# Fitting an antibody to a WGR domain-containing protein

An antibody approaching a surface of mixed oily and charged side chains has a chemical problem: it must cover the hydrophobic groups without cutting off the charges from water or a partner. The target here, a WGR domain-containing protein from Morganellaceae, holds both kinds of residue in a short chain.

Target sequence: MVKQISTHSQEYRGFIIITLPRNATRKITQYHVTLSDGDDSCHSFGKFDALAQATGFIDSLFDKK

Starting antibody Fv: VH: QVQLVQSGAEVKKPGASVKVSCKASGYTYDDNDVNWMRQAPGQGLEWMGWISLENGATTYADKFQGRVTFTLDTSISTAYMELSRLRSDDTAVYYCARNGYEVDVPHYWGQGTLVTVSS VL: DVVMTQSPLSLPVTLGQPASISCRSSQSFLKRYGYLLLHWYLQKPGQSPQLLIYLLFKQASGVPDRFSGSGSGTDFTLKISRVEAEDVGVYYCMQTLKTPYTFGQGTKLEIK

Predicted complex (target, then binder):
């Protein structure tokens, strides 16, 4: 389902999921759901503690009924 | 439960500066941005900009560029907004707000700080 | 700047009846999923704004099912299926498509 683009980025259903590794301030790996509009703009949709949470969130954007 | 507590109301003369504090209390999410908004009496909301809690990067709305400064003191979980060269039309309630979990828009709002600019 | 224009600016409603608030943007949200970057806030009398709907249609935590959002392009709508007394206040749309982020002028909902 997800397509790896680079070491820290994946594509899923048109969104880019950026992996934010642990560091001095971020104590767990996070997954940042973003969307580029084709310009130099990038829009944040949220940060998640697991890849499955990020993909589940993206899926929920298509399941509005 | 997340609370943002802002400093108290201020009365200033034109030309002065004001510094509003915004302290996170009780609990915080893993969100790195603090937004600042204002609302003139009887008017709508106006976004002033944001500051990243991760690295202190700022974005200011063009209208406020050169007059506003956002800063952080992470040791006390407090963000600051300073507005200089105050004018009477800067009279407003100033709000801080943090983005939430799964929600990268202002979600947790402070109670607001009334700043009155009058001679 | 993206200008958000709300209508109506004043909305008197009878308890239990539906209400609809419109928000129109000066720039199109059609690029990719940009139309999702429209959010709704409620400011009850004497309170700070509270998030109602984010990403076009997603309800914030604790928001009743009677609130729903929709739209595309430049036209966006907040609907309340049955207005209750606690819904009184000023509703704002907000765009996060481009900085500076901007709000609509507000729609004041009152009970007749």
């Amino acid at each position: 389902m997800v397509k790896q683009i680079s070491t820290h980025s994946q594509e899923y259903r048109g969104f880019i999921i950026i992996t934010l590794p642990r560091n001095a301030t971020r104590k767990i790996t996070q997954y940042h759901v973003t969307l580029s509009d084709g310009d130099d703009s990038c829009h944040s949709f949220g940060k998640f503690d697991a890849l499955a949470q990020a993909t589940g969130f993206i899926d929920s954007l298509f399941d509005k009924k | 439960q997340v609370q943002l507590v802002q400093s108290g109301a201020e009365v200033k003369k034109p030309g002065a500066s004001v510094k509003v504090s915004c302290k996170a209390s009780g609990y915080t999410y893993d969100d790195n941005d603090v937004n600042w908004m204002r609302q003139a009496p009887g008017q709508g909301l106006e976004w002033m900009g944001w500051i990243s809690l991760e690295n202190g990067a700022t974005t200011y709305a063009d209208k406020f560029q050169g007059r506003v400064t956002f800063t952080l003191d992470t040791s006390i979980s407090t963000a600051y907004m300073e507005l200089s060269r105050l004018r009477s039309d800067d009279t407003a309630v100033y709000y801080c707000a943090r983005n939430g979990y799964e929600v990268d828009v202002p979600h947790y709002w402070g109670q607001g700080t009334l700043v009155t600019v009058s001679s | 700047d993206v200008v958000m224009t709300q209508s109506p600016l004043s909305l008197p409603v009878t308890l239990g009846q539906p209400a609809s608030i419109s928000c129109r943007s000066s720039q199109s949200f059609l690029k990719r999923y940009g139309y999702l970057l429209l959010h709704w806030y409620l400011q009850k009398p004497g309170q700070s704004p509270q998030l109602l709907i984010y990403l076009l249609f997603k309800q914030a935590s604790g928001v009743p099912d009677r609130f729903s959002g929709s739209g595309s392009g430049t036209d966006f709508t907040l609907k309340i299926s049955r207005v209750e007394a606690e819904d009184v206040g000023v509703y704002y749309c907000m765009q996060t498509l481009k900085t500076p982020y901007t709000f609509g002028q507000g729609t004041k909902l009152e009970i007749k």

Antibody residues are marked VH or VL and numbered sequentially along each chain. All structures and binding effects described here are inferred by computation, with none observed experimentally. Each mutant is built from, and compared with, the best design so far, called the incumbent.

## VL R32→K

VL R32→K ranks about level with the starting design. The start has no reliable placement on the target, so there are no earlier contacts to compare. The new CDR-L1 lysine keeps the positive charge and only grazes target G14 and L35. It is not retained.

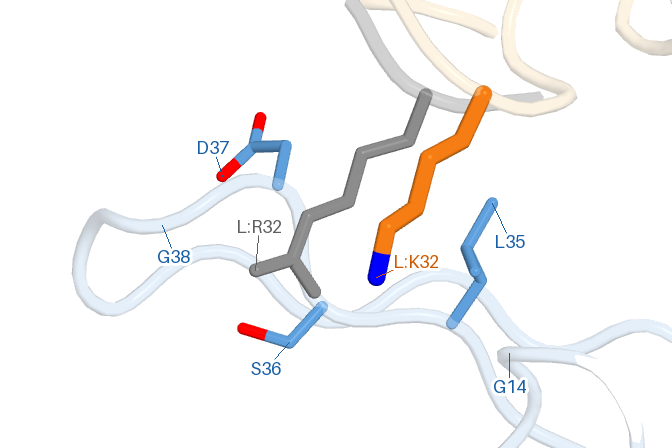
VL R32→K near target G14, L35 and D37, with the old side chain gray, the new one orange and target residues blue. Here and below, any dashes link polar atoms that lie close in one sampled model; only those that persist from model to model count as bonds in the text.

## VH D30→L + VL L37→H + VL L55→E

The mutant VH D30→L + VL L37→H + VL L55→E ranks lower and is discarded. It removes a charge from CDR-H1 and puts polar groups in place of leucines in CDR-L1 and CDR-L2. Losing that hydrophobic surface may hurt, but neither design has a dependable pose, and no single substitution can be blamed.

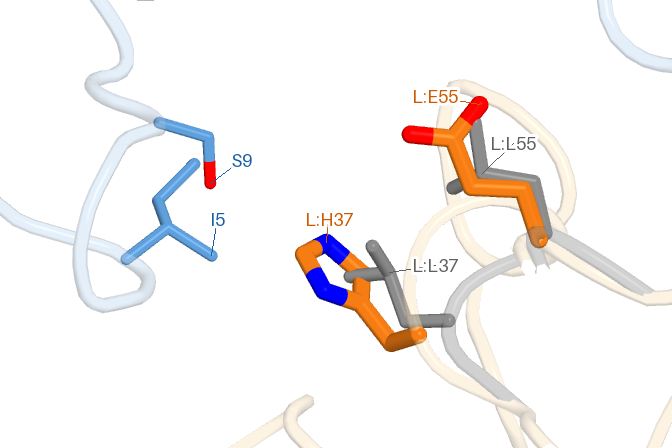
VL L37→H + VL L55→E near target I5 and S9, with the old binder overlaid on the new pose.

## VH D33→N

VH D33→N leaves the ranking essentially unchanged. Asparagine removes a CDR-H1 charge while preserving shape, but the antibody's placement remains uncertain. The start stays the incumbent.

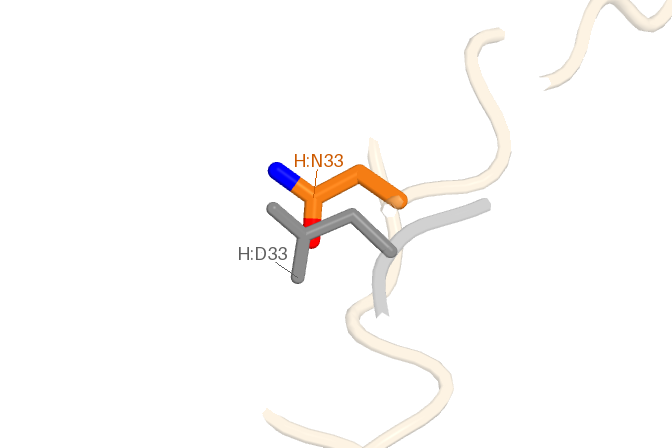
VH D33→N, with no target residue close enough to draw.

## VL T99→L

With VL T99→L, the rank holds steady. A larger, oilier side chain replaces threonine in CDR-L3 without producing a convincing pose, and it is dropped.

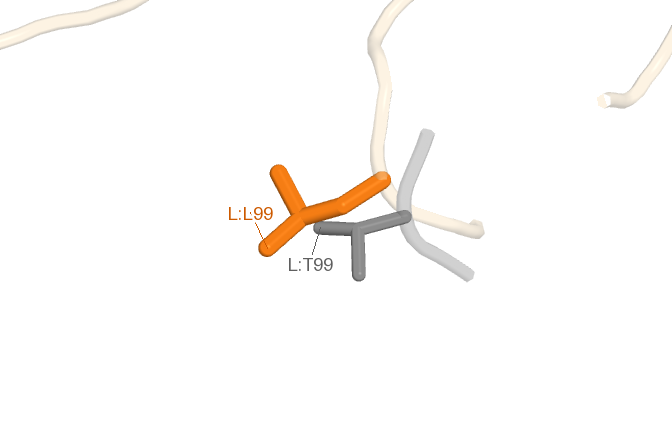
VL T99→L, with no target residue within drawing range.

## VH V34→M

VH V34→M makes no appreciable difference. This CDR-H1 substitution trades a branched hydrophobic side chain for a longer, flexible one. The binding mode is still undefined, and valine stays.

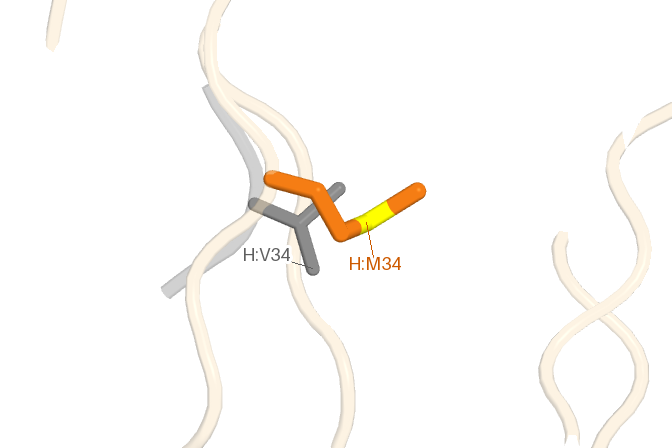
VH V34→M, with no target residue near enough to show.

## VH D33→N + VH V103→E + VL Y33→R

Together, VH D33→N + VH V103→E + VL Y33→R rank about the same as the start. CDR-H1 loses an acid, CDR-H3 gains one, and CDR-L1 exchanges a ring for a positive charge. This redistribution yields no trustworthy pose and is set aside.

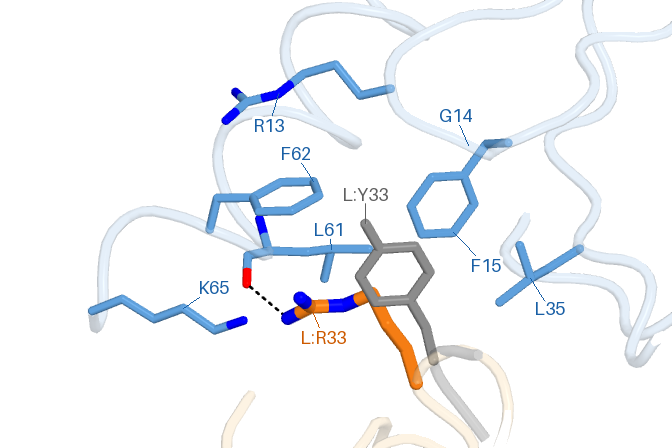
VL Y33→R near target R13, G14, F15, L35 and F62.

## VH Y101→F + VH E102→D + VL T96→S

VH Y101→F + VH E102→D + VL T96→S roughly ties with the incumbent. These are small trims: a hydroxyl and a methylene from CDR-H3, and a methyl from CDR-L3. The model still cannot place the antibody reliably, so the start remains.

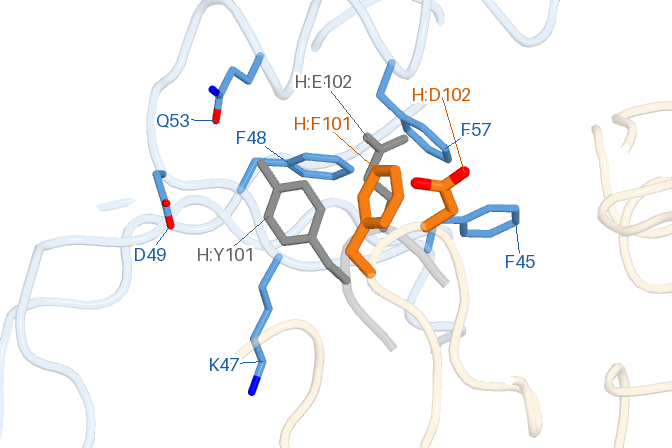
VH Y101→F + VH E102→D near target F45, K47, F48 and D49.

## VH D33→N + VL K31→G + VL G34→K

With VH D33→N + VL K31→G + VL G34→K, the modelled interface improves. Where there was no dependable pose, VL K34 in CDR-L1 now lies against target L35 and H43 and forms a salt bridge with target D37. Lysine suits such a mixed patch, offering a hydrocarbon stem for packing and a charged tip for the acid.

Neither VH N33 nor VL G31 holds a consistent target contact, and VH D33→N was neutral alone. Moving the lysine along CDR-L1 is therefore a plausible explanation, though no mutant isolates it. All three substitutions enter the incumbent.

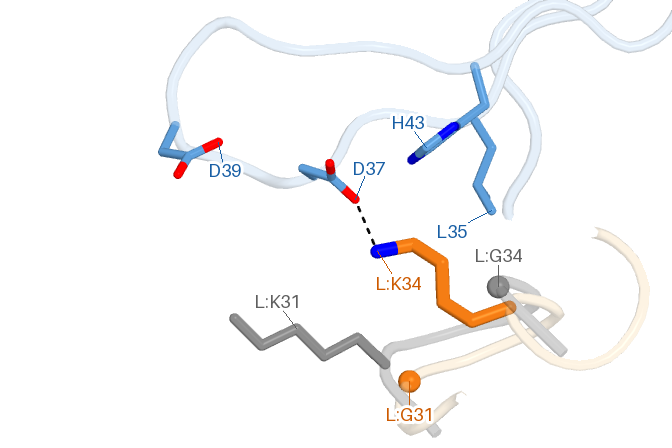
VL G34→K + VL K31→G near target L35, D37, D39 and H43.

## VH D31→Q + VH D104→L + VL K34→T

VH D31→Q + VH D104→L + VL K34→T ranks alongside the incumbent. In CDR-H1, VH D31 forms salt bridges with target R26 and K47, which glutamine merely brushes. VL T34 likewise gives up lysine's packing and its bridge to target D37. In CDR-H3, VH L104 loses the hydrogen bond to target S44 but rests against both S44 and G46.

The added packing may offset the losses, or the salt bridges may be worth little in competition with water. None of these substitutions is kept.

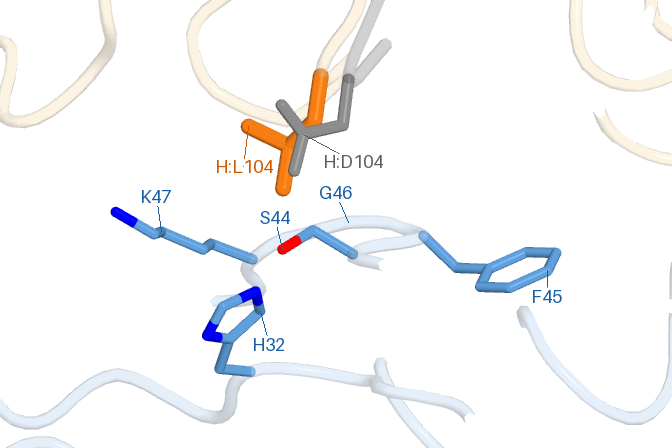
VH D104→L near target S44, F45 and G46.

## VH N32→S + VL R32→K + VL T96→D

The ranking hardly moves for VH N32→S + VL R32→K + VL T96→D. In CDR-L3, aspartate turns a glancing contact with target H43 into packing and a hydrogen bond, while VL K34 loses its packing on that histidine, perhaps cancelling the gain. VH S32 in CDR-H1 drops a faint contact with target K47, and VL K32 skims the same residues as arginine. The incumbent stands.

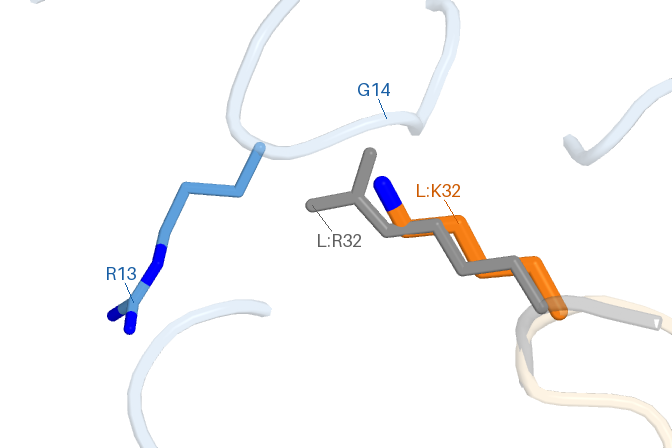
VL R32→K beside target R13 and G14.

## VL R32→K

On its own in this background, VL R32→K is again neutral. Arginine lightly touches target R13, G14 and L35, and lysine grazes R13 and L35. Such loose contact probably does little to distinguish two positive side chains. Arginine stays.

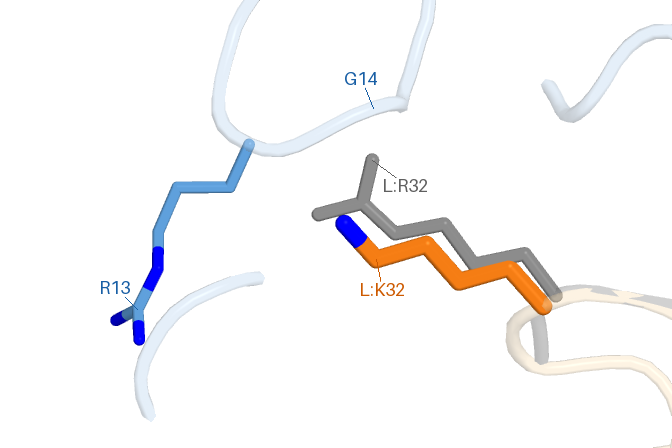
VL R32→K with target R13 and G14.

## VH H107→L + VL Q59→R + VL Y101→L

VH H107→L + VL Q59→R + VL Y101→L ranks higher and becomes the incumbent. These positions, in CDR-H3, CDR-L2 and CDR-L3 respectively, make no persistent target contact before or after. Elsewhere, VH D104 loses its packing against target S44. The contacts do not explain the gain, and the credit belongs to the set.

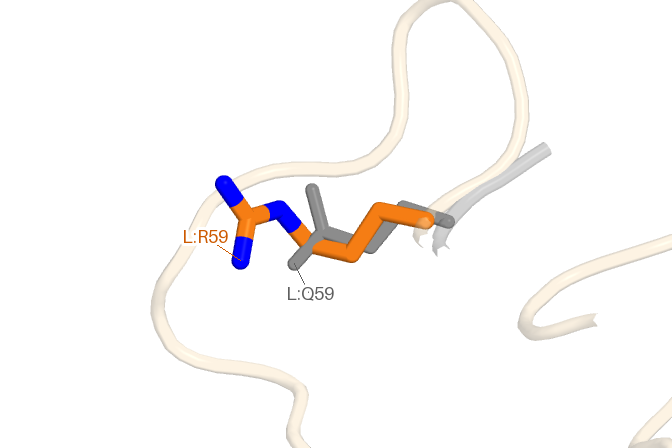
VL Q59→R, with no target residue close enough to draw.

## VL Y33→N

VL Y33→N is expected to enhance affinity. The CDR-L1 tyrosine hydrogen-bonds to the backbone of target R13 and lies against target G14, F15, L35 and F62. Asparagine, whose amide can also bond to backbone, keeps the R13 link but packs only against F15.

Other contacts shift. VH W50 gains packing on target C42, VH D104 on target S44, and VL R32 on target G14. Meanwhile, VH Y101 loses its hydrogen bond to target Q30 and its packing on D49, and VL K34 no longer rests on target H43. The smaller residue may let the antibody settle better overall. It is carried forward.

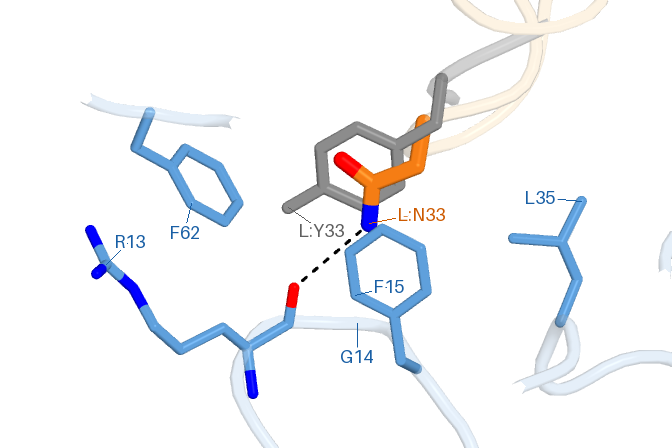
VL Y33→N among target R13, G14, F15, L35 and F62.

## VL T99→L

Retested here, VL T99→L ranks much like the incumbent. Both side chains sit against target C42, but the mutant loses a backbone hydrogen bond to target D40, suggesting a small shift in CDR-L3. The extra hydrophobic bulk brings no evident benefit, and threonine stays.

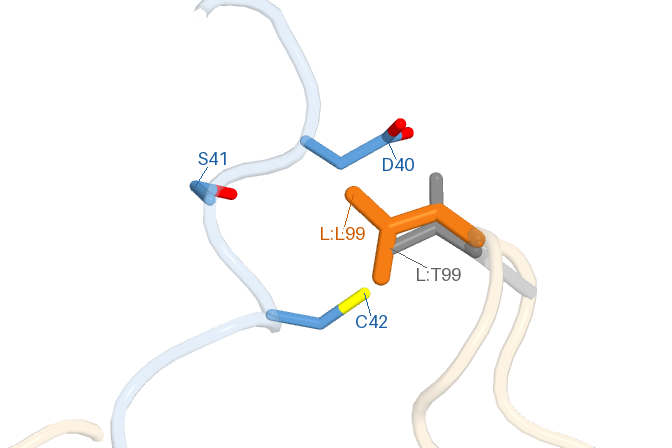
VL T99→L near target D40, S41 and C42.

## VH V103→I

With VH V103→I, the modelled interface improves. Neither residue makes sustained contact with the target, so the effect appears indirect. Neighbouring VH D104 gains packing on target F45, and VL T99 adds a hydrogen bond and packing with target D40, while VH D31 loses a hydrogen bond to target Q30. One extra carbon may adjust how CDR-H3 sits. Isoleucine is kept.

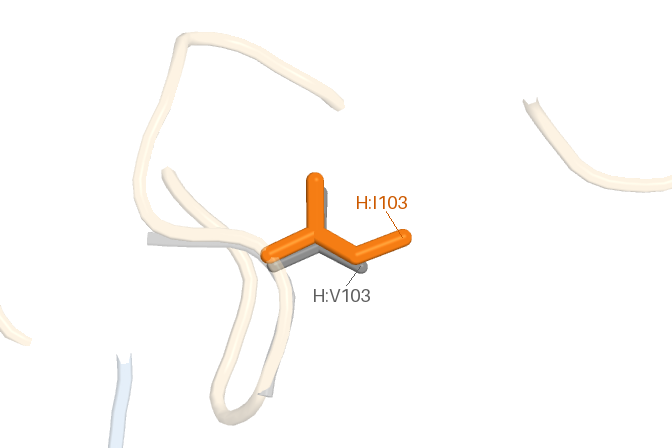
VH V103→I, with no target residue within drawing range.

## The resulting design

This last incumbent is the overall best and ranks far higher than the start, with a confidently predicted interface. It carries VH D33→N + V103→I + H107→L and VL K31→G + Y33→N + G34→K + Q59→R + Y101→L.

Final sequence: VH: QVQLVQSGAEVKKPGASVKVSCKASGYTYDDNNVNWMRQAPGQGLEWMGWISLENGATTYADKFQGRVTFTLDTSISTAYMELSRLRSDDTAVYYCARNGYEIDVPLYWGQGTLVTVSS VL: DVVMTQSPLSLPVTLGQPASISCRSSQSFLGRNKYLLLHWYLQKPGQSPQLLIYLLFKRASGVPDRFSGSGSGTDFTLKISRVEAEDVGVYYCMQTLKTPLTFGQGTKLEIK

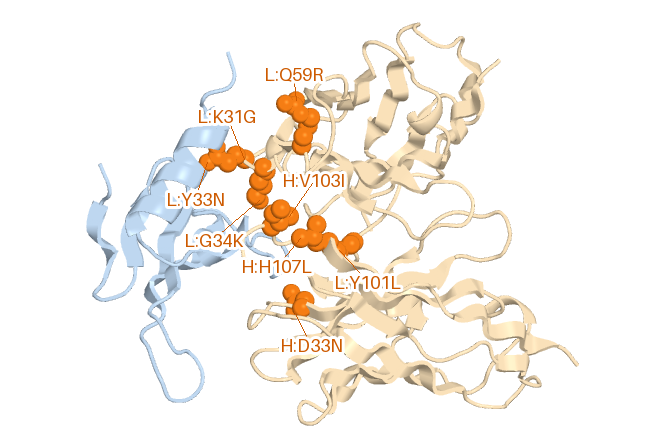
The final complex, with the target pale blue, the binder pale orange and side chains that differ from the start as orange spheres.

## What this target wants from a binder

The predictions favor hydrophobic cover for target F45, F57 and L61, supplied by VL L36, L37, L55 and F57. Target C42 gathers a second cluster from VH W50 and VL T96, T99 and L101. These roles come from the final model, and most are not tested individually.

Along the target's S44 to D49 stretch, the model favors residues that combine packing with polar bonds. Aromatic VH Y101 pairs backbones with target K47 and hydrogen-bonds to target Q30 and D49. VH D104 bonds to target S44, and acidic VH E54 meets the charge of target K47.

In the light chain, the preferred design has a compact amide at VL 33 for the backbone of target R13, and threonine at VL 99 for target D40. Lysine at VL 34 reaches the target's acidic loop, first at D37 and finally at D39, although one mutant without it ranks about as well. Away from direct contact, isoleucine is favored over valine at VH 103.

The predictions argue against keeping tyrosine at VL 33 merely for its broader contact. More tentatively, they discourage polar replacements for VL L37 and L55, which rank lower in a triple mutant. Swapping arginine for lysine at VL 32, or threonine for leucine at VL 99, offers no expected gain.